# Side-chain replacements in an antibody Fv directed at a Leuconostoc helix-turn-helix protein

A surface that mixes aliphatic side chains with amides and charged groups is difficult to cover, because burying its nonpolar parts also strips water from its polar ones. An antibody Fv faced this problem on the helices and loops of its target, a helix-turn-helix motif-containing protein from Leuconostoc.

Target sequence: MEIVNRVQHYRKQANLTQEKLAQLAHVSRKTINSLEHGHYTPSLLLALQISKILNLDINVIFSIKE

Starting Fv: VH: EVQLVQSGAEVKKPGSSVKVSCKASGGSFSDSIFSWVRQAPGQGLEWMGGINLLIDTANYAQKFQGRVTITADESTSTAYMELSSLRSEDTAVYYCARQALWYTENNEDSWGQGTLVTVSS VL: NFMLTQPHSVSESPGKTVTISCTRSSGSIISFNVYWYQQRPGSAPTTVIYRGTNRPSGVPDRFSGSIDSSSNSASLTISGLKTEDEADYYCQSRGNAIATFVFGGGTKLTVL

A model of the two together, with the target as the first chain:
């Protein structure tokens, strides 16, 4: 069971850089990059912050894959 | 409770510009999207543009691209819309509308009262 | 770009139920939040549904929103109709770019 995400897709659609998204979410750019490449399972707080920043429901951006 | 109070009615000549203000009280100003929406007499609501204050990014409807500018001033909690090169068909009520980026009991959506802009010779 | 299509008018008797549809022409309606607004004659709009199905404080629970992915549409349902519900109703959905939105053409609800 793992979290899959469309953070890169929706971030690019919003014209945000990884650095800007990281700044807004109070994490490092490396964290965003790892998240987007599937190497990092975000905390609930980070996932909710990204949902707020991108103005999309959390389930549009994140889902569970069994 | 979030309240939006807009500037008063204006009468303008064709070719001029108008700038409408929308002062917010309550809620989180930066956790918001402010939209400007107009309504010509007897017509429906028309989205003109909006600004996402969390990421400081504005976008506009294609119809208004190049004529409308939307800005905000955090220090006064005020959003602005400026429409240039006015024509008679720009006669309408102009609304500001606020959508919360994060909903709480004290941070919900709201609409301003509207500002009538009349464009006549 | 995309369009939101609403019926031009609907009517129903007090106490009954009405449903107003809002169909999105391109892009998935599930992926983008839908809002519903009520505008009584001579007044500014007010939000009655945000993010598809949620009611703001003060909006009666007889107002409900729903999403149907198979028809790519949203619906506003008003049960127990009251004469004060007579108004224009608009749907709105966000576009791909941040802070971009489109309104439906509006639906005039008459309560007979």
């Amino acid at each position: 069971m793992e979290i899959v995400n469309r953070v890169q897709h929706y971030r690019k659609q919003a014209n945000l850089t990884q650095e800007k998204l990281a700044q807004l979410a109070h994490v490092s750019r490396k964290t965003i990059n790892s998240l987007e490449h599937g190497h990092y399972t975000p905390s609930l707080l980070l996932a909710l912050q990204i949902s707020k920043i991108l103005n999309l429901d959390i389930n549009v951006i994140f889902s569970i894959k069994e | 409770e979030v309240q939006l109070v807009q500037s008063g009615a204006e009468v303008k000549k064709p070719g001029s510009s108008v700038k409408v203000s929308c002062k917010a009280s309550g809620g989180s100003f930066s956790d918001s999207i402010f939209s400007w929406v107009r309504q010509a007499p007897g017509q429906g609501l028309e989205w003109m543009g909006g600004i996402n204050l969390l990421i400081d990014t504005a976008n506009y409807a294609q119809k208004f691209q190049g004529r409308v500018t939307i800005t905000a001033d955090e220090s006064t909690s005020t959003a602005y819309m400026e429409l240039s090169s006015l024509r008679s068909e720009d006669t309408a009520v102009y609304y500001c509308a606020r959508q919360a980026l994060w909903y709480t009991e004290n941070n919900e959506d709201s609409w301003g009262q509207g500002t009538l802009v009349t464009v006549s010779s | 770009n995309f369009m939101l299509t609403q019926p031009h008018s609907v009517s129903e008797s007090p106490g009954k139920t009405v449903t107003i549809s809002c169909t999105r022409s391109s892009g998935s309606i599930i992926s983008f939040n839908v809002y519903w607004y009520q505008q009584r004659p001579g007044s500014a709009p007010t939000t009655v549904i945000y993010r598809g199905t949620n009611r703001p404080s003060g909006v009666p629970d007889r107002f409900s929103g729903s999403i149907d992915s198979s028809s790519n549409s949203a619906s506003l349902t008003i049960s127990g109709l009251k004469t004060e519900d007579e108004a224009d109703y608009y749907c709105q959905s966000r576009g791909n770019a941040i802070a971009t939105f489109v309104f439906g053409g509006g639906t005039k609800l008459t309560v007979l």

All structures and effects described here came from computational prediction, and none was measured. Binder residues are labelled heavy or light and numbered sequentially along each chain, not by an antibody convention. Each variant was made from, and compared with, the best design at that point, called the template.

## Heavy L101→I

Heavy L101, in CDR-H3, rested against target N55 in the starting design. With isoleucine in its place, predicted affinity was lower. No reliable binding geometry emerged, so the cause was uncertain. The two residues are isomers, which suggested that shape mattered here and that hydrophobicity alone was insufficient.

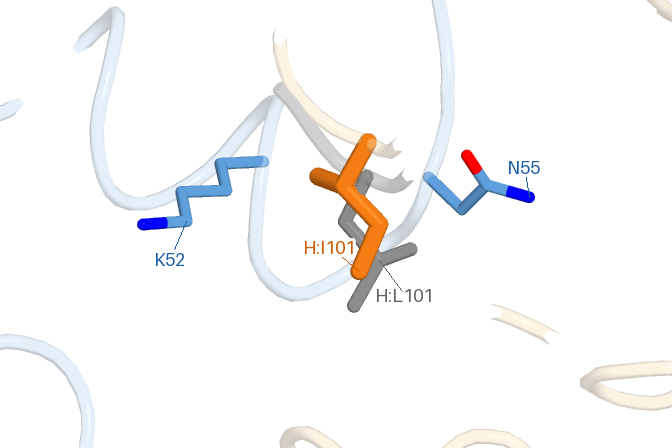
Heavy L101→I, with the old side chain in gray, the new one in orange, and target K52 and N55 in blue. Each close-up shows one of several predicted models, with close polar atoms joined by dashes; the description keeps to bonds found in a majority of the models.

## Light S31→L

Leucine replaced light S31, a CDR-L1 residue that only grazed target Y10, L56 and V60. The variant was predicted to bind more weakly. It could not be placed on the target with confidence, but one possibility was that this edge of the interface accommodated a larger side chain poorly.

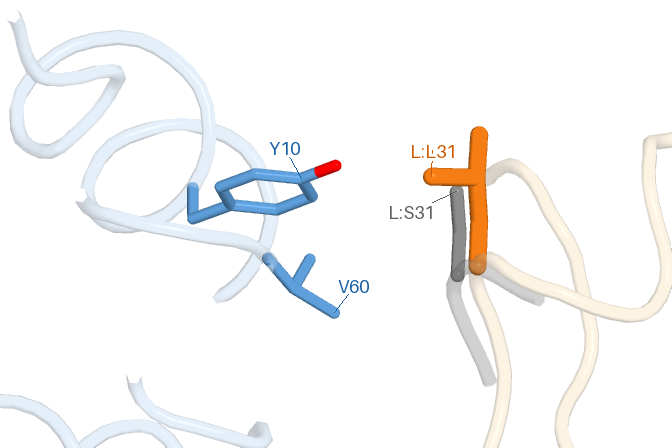
Light S31→L, superimposed on the template's pose, with target Y10 and V60.

## Light F32→M

The neighbouring light F32, in marginal contact with target Q13 and L56, was changed to methionine. This replacement was predicted to destabilize the complex. The new contacts remained uncertain, although a flexible thioether may have supported CDR-L1 less well than a rigid aromatic ring.

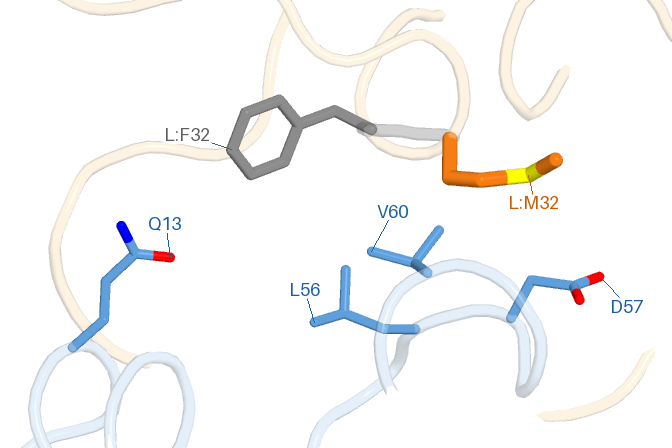
Light F32→M beside target Q13, L56, D57 and V60.

## Heavy L101→V

Valine took the place of heavy L101, which lay against target N55. Predicted affinity decreased, and the model gave no dependable pose. Like isoleucine, valine branches at the β-carbon, so both may have put bulk near the backbone without reproducing the forked tip of leucine.

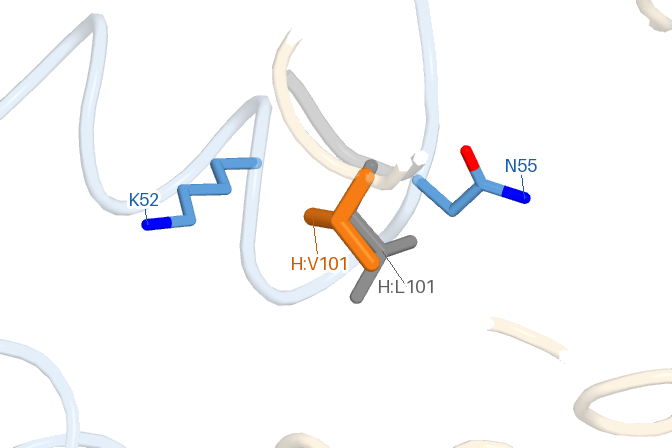
Heavy L101→V, overlaid on the template's pose, with target K52 and N55.

## Light S31→Y

Light S31, at the fringe of target Y10, L56 and V60, was exchanged for tyrosine. By the model, this variant was less likely to bind. Its placement was unresolved. Tyrosine retains a hydroxyl but carries it on a large ring, so added bulk was again a plausible cause.

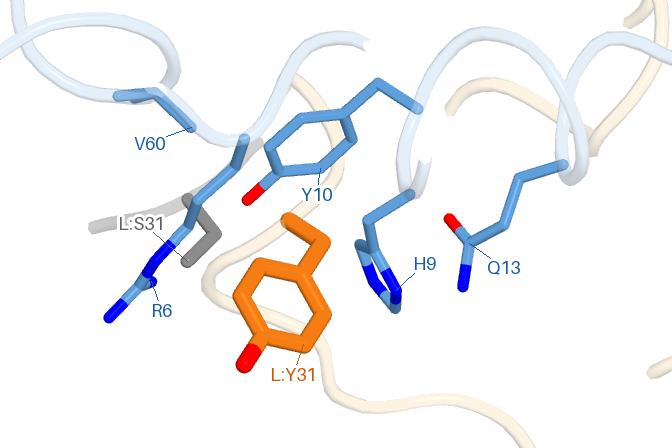
Light S31→Y with target R6, H9, Y10, Q13 and V60.

## Light R51→S

In CDR-L2, light R51 formed a hydrogen bond with target N55. Shortening it to serine lowered predicted affinity, and the starting design remained the template. No trustworthy structure was obtained, but serine was probably too short to reach the same partner, and it also lacked arginine's positive charge.

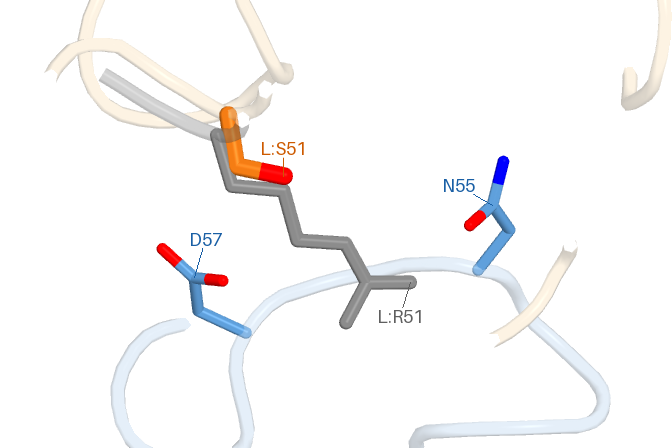
Light R51→S near target N55 and D57.

## Heavy N52→H

Histidine was introduced at heavy N52, a CDR-H2 residue that only brushed target I53. Predicted affinity was much higher, and this variant became the template. Heavy H52 formed a hydrogen bond to the backbone of target I53. Elsewhere, heavy I33 came to rest on target N55, while light N96 lost its close packing with target Q13. The imidazole ring probably held a hydrogen-bonding nitrogen at a distance and angle that the shorter amide could not achieve.

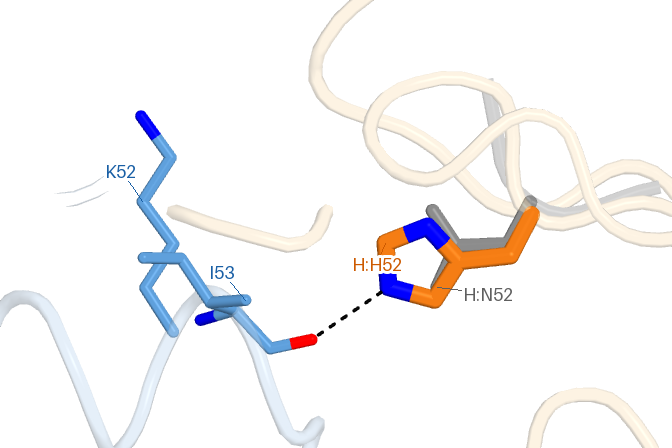
Heavy N52→H beside target K52 and I53.

## Light N96→E

Light N96, in CDR-L3 and now only loosely in touch with target Q13, was replaced by glutamate. The variant was predicted to bind more tightly, and light E96 joined heavy H52 in the template. The new side chain made a hydrogen bond with target Q13. Its extra methylene plausibly brought the carboxylate, a good acceptor, within reach of the glutamine amide.

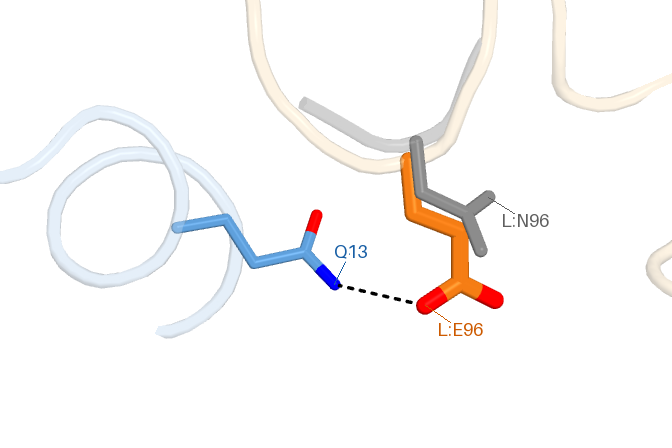
Light N96→E with target Q13.

## Heavy L101→Y

In this template, heavy L101 lay against both K52 and N55 of the target. Replacing it with tyrosine was predicted to destabilize the complex severely. The ring kept the contact with target K52 but lost that with N55, and a new salt bridge between light R51 and target D57 did not make up the difference. Together with the isoleucine and valine results, this suggested a space fitted to the shape of leucine.

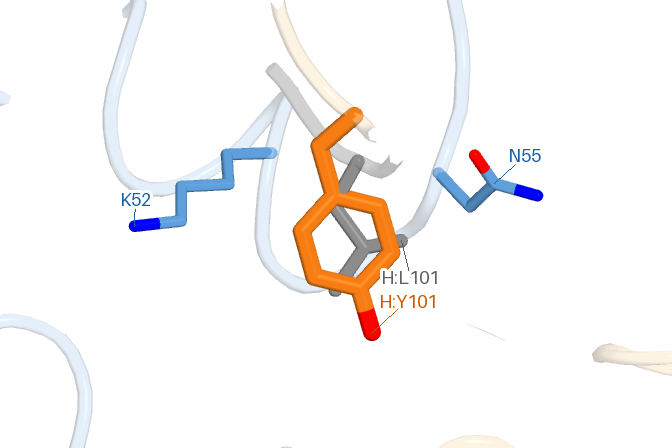
Heavy L101→Y next to target K52 and N55.

## Heavy H52→G

Heavy H52, hydrogen-bonded to the backbone of target I53, was reduced to glycine. Predicted affinity decreased sharply. Glycine made no persistent contact with the target, although light R51 gained a hydrogen bond to target N55, light E96 bonded to target H9, and light I98 met target N55. The loss of the ring and its backbone bond apparently outweighed these additions.

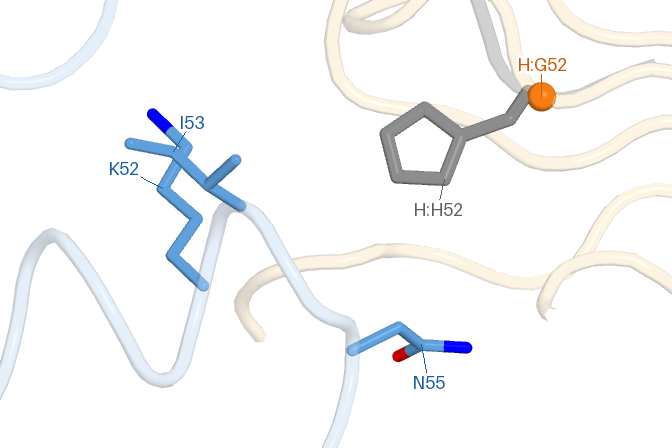
Heavy H52→G with target K52, I53 and N55.

## Light N33→S

Serine replaced light N33, a CDR-L1 residue in glancing contact with target N55 and D57. Predicted affinity was essentially unchanged, and the template was kept. Serine did not engage the target consistently, which implied that the asparagine's faint contacts had contributed little.

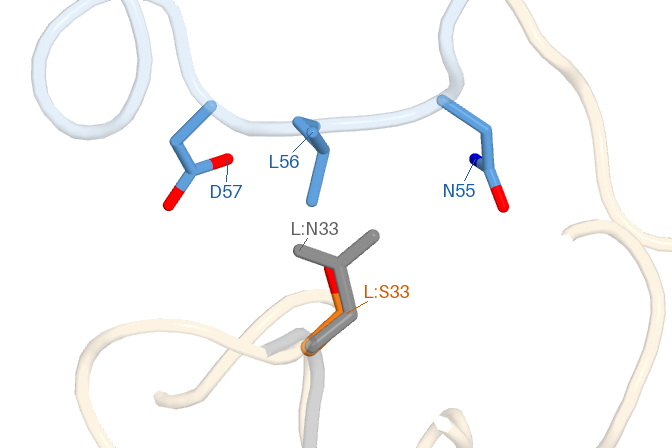
Light N33→S near target N55, L56 and D57.

## Light R94→G

Light R94, in CDR-L3, hydrogen-bonded to the backbone of target L54 and N55 and leaned on target L56. With glycine there, the Fv was far less likely to bind, by the model. No credible pose remained. A guanidinium group is well suited to donating hydrogen bonds to backbone carbonyls, and its removal probably cost the Fv an anchor where a target helix gave way to a loop.

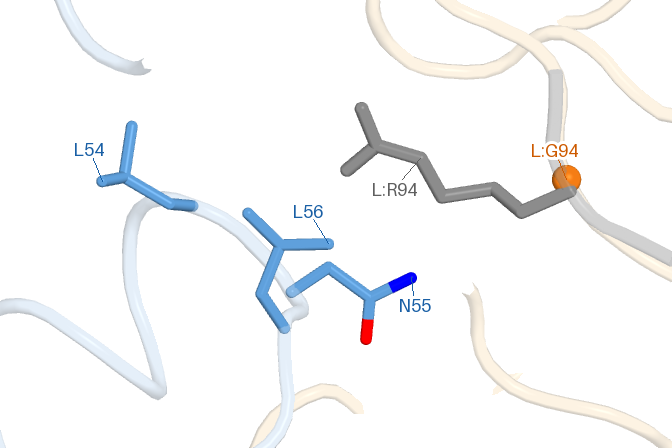
Light R94→G with target L54, N55 and L56.

## Light S31→Y alongside heavy H52 and light E96

Tyrosine was again placed at light S31, which in the current template skimmed target L56 and V60. Predicted affinity was lower. This time the ring could be seen lying against target V60. That contact did not explain the loss, though the cost of accommodating a large residue may have exceeded any benefit from packing.

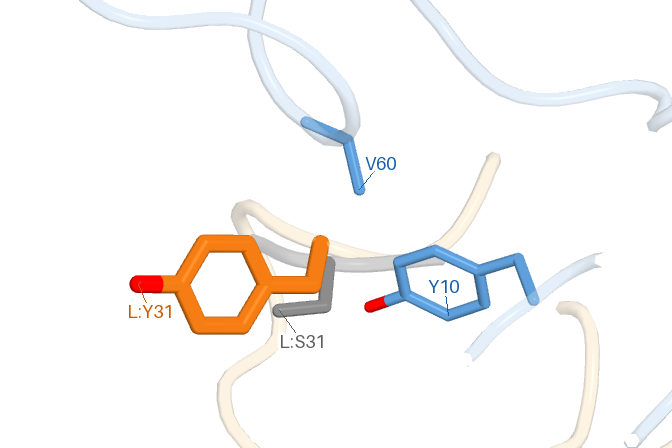
Light S31→Y beside target Y10 and V60.

## Light N33→P

Light N33, with its tenuous contacts to target N55 and D57, was changed to proline. The variant was predicted to bind about as tightly as the template and was not carried forward. Proline had no lasting target contact, while light R51 gained a hydrogen bond to target N55. Tolerance of so different a residue again suggested that the amide did little.

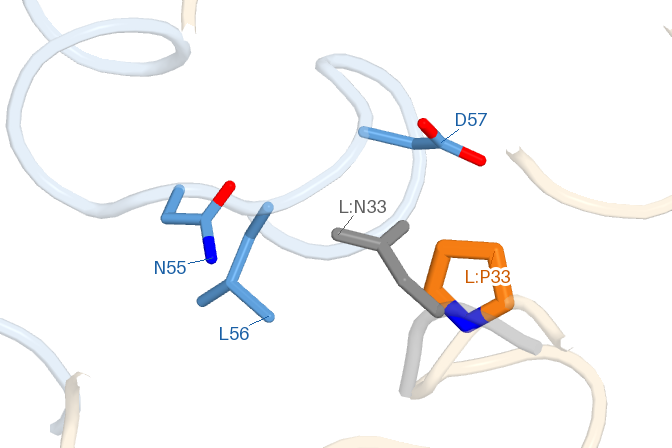
Light N33→P with target N55, L56 and D57.

## Light S31→M

Methionine was substituted for light S31, at the margin of target L56 and V60. Predicted affinity decreased. Like tyrosine, methionine settled against target V60 without a net benefit. Branched, aromatic and flexible side chains had now all fared worse than serine, consistent with a preference for a small polar residue.

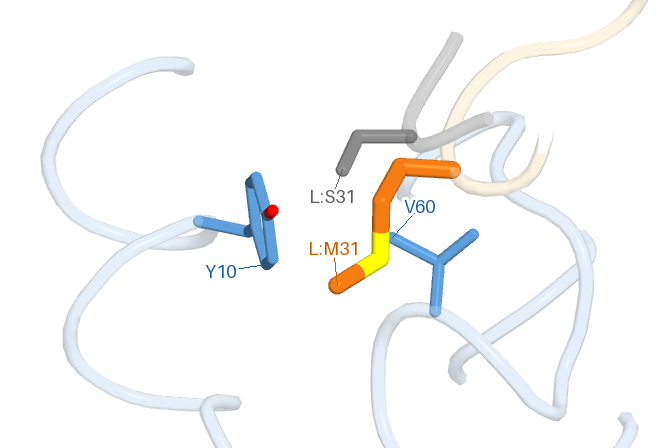
Light S31→M near target Y10 and V60.

## Light R94→I

Isoleucine replaced light R94, which bonded to the backbone of target L54 and N55 and lay along target L56. The variant was predicted to bind much more weakly, and its orientation on the target was ill defined. Nonpolar bulk thus seemed no substitute for arginine, presumably because isoleucine, like glycine, lacks both its reach and its side-chain donors.

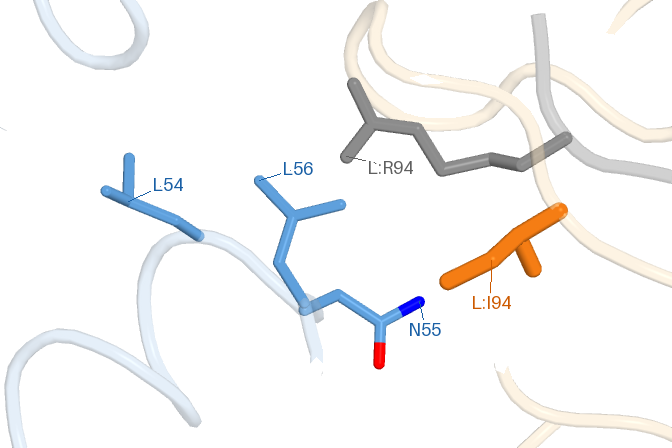
Light R94→I beside target L54, N55 and L56.

## Heavy H52→I

Heavy H52, the hydrogen-bond partner of the target I53 backbone, was exchanged for isoleucine. The replacement was predicted to destabilize the complex and was not retained. Isoleucine contacted target N55, but the backbone bond disappeared, as did the packing of heavy I33 against target N55. The penalty was smaller than with glycine, suggesting that filling the space recovered part of what histidine supplied.

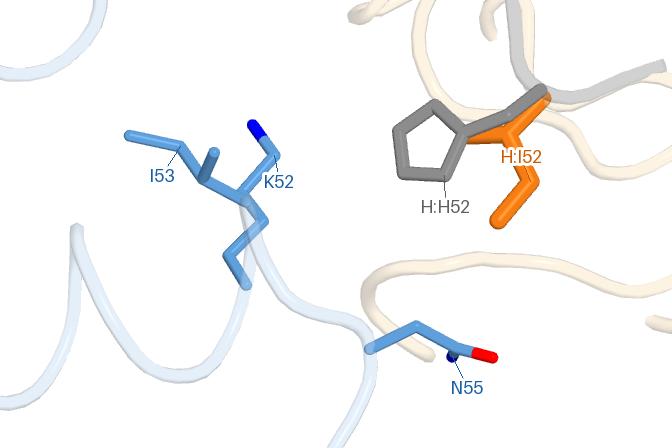
Heavy H52→I with target K52, I53 and N55.

## Light N33→Y

Light N33, still only just touching target N55 and D57, was replaced by tyrosine. Predicted affinity increased greatly, and the variant became the template. Light Y33 packed against target N55, L56 and D57 and hydrogen-bonded to the backbone of L56 and D57. It probably spanned a gap that asparagine, serine and proline had left open, with the ring covering the loop and the hydroxyl reaching its main chain.

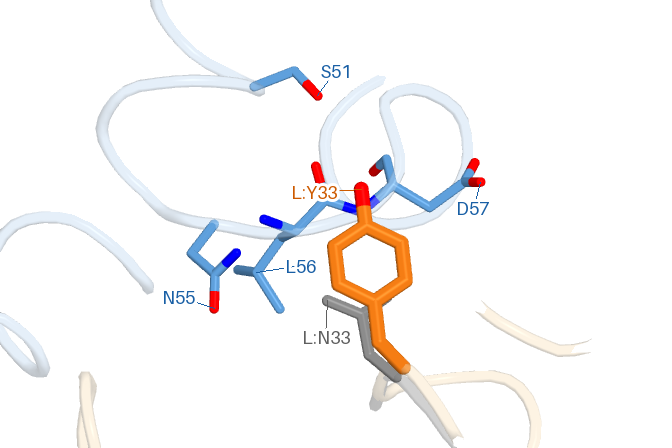
Light N33→Y with target S51, N55, L56 and D57.

## Heavy N52→H, light N96→E and light N33→Y combined

The best design overall carried these three replacements. Its predicted affinity was far higher than that of the starting Fv, and its interface was modelled with confidence.

Final Fv: VH: EVQLVQSGAEVKKPGSSVKVSCKASGGSFSDSIFSWVRQAPGQGLEWMGGIHLLIDTANYAQKFQGRVTITADESTSTAYMELSSLRSEDTAVYYCARQALWYTENNEDSWGQGTLVTVSS VL: NFMLTQPHSVSESPGKTVTISCTRSSGSIISFYVYWYQQRPGSAPTTVIYRGTNRPSGVPDRFSGSIDSSSNSASLTISGLKTEDEADYYCQSRGEAIATFVFGGGTKLTVL

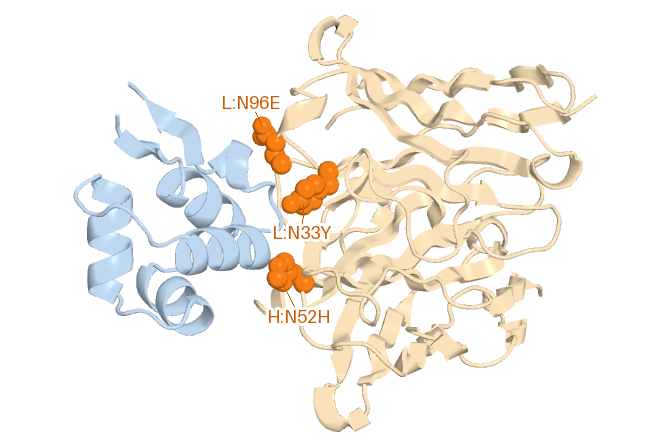
The whole final complex, with the target in pale blue, the binder in pale orange, and side chains that differ from the start as orange spheres.

## What the predictions favored at this site

The predictions chiefly favored side chains able to hydrogen-bond to the target backbone from I53 to D57, where a helix ran into a loop. Heavy H52 engaged target I53, light R94 engaged target L54 and N55, and light Y33 engaged target L56 and D57. Each offered a polar group on a long or rigid side chain. Glutamate was also preferred to asparagine at light 96, although its bond to target Q13 was not among the final design's contacts, leaving that explanation less secure.

Packing surrounded these bonds. Heavy L101 lay on target K52 and N55 and was preferred to β-branched residues and tyrosine, while light F32 met target L56 and was preferred to methionine. Other contacts came from positions that were never varied, so their requirements remained untested. Heavy D31 formed a salt bridge with target K52, against which heavy W102 also rested, and heavy I33 met target N55. Nonpolar patches were covered by heavy L54 on target I53, heavy I55 on target L16 and L24, and light I98 on target A14 and L54.

The predictions disfavored enlarging light S31, shortening light R51 to serine, and putting glycine or isoleucine at heavy 52 or light 94. Added contacts did not by themselves raise predicted affinity, as the larger residues at light 31 showed. Nor did neutral replacements mean that a position had nothing to offer: light 33 appeared indifferent until it carried a side chain that could both cover the target loop and bond to its backbone.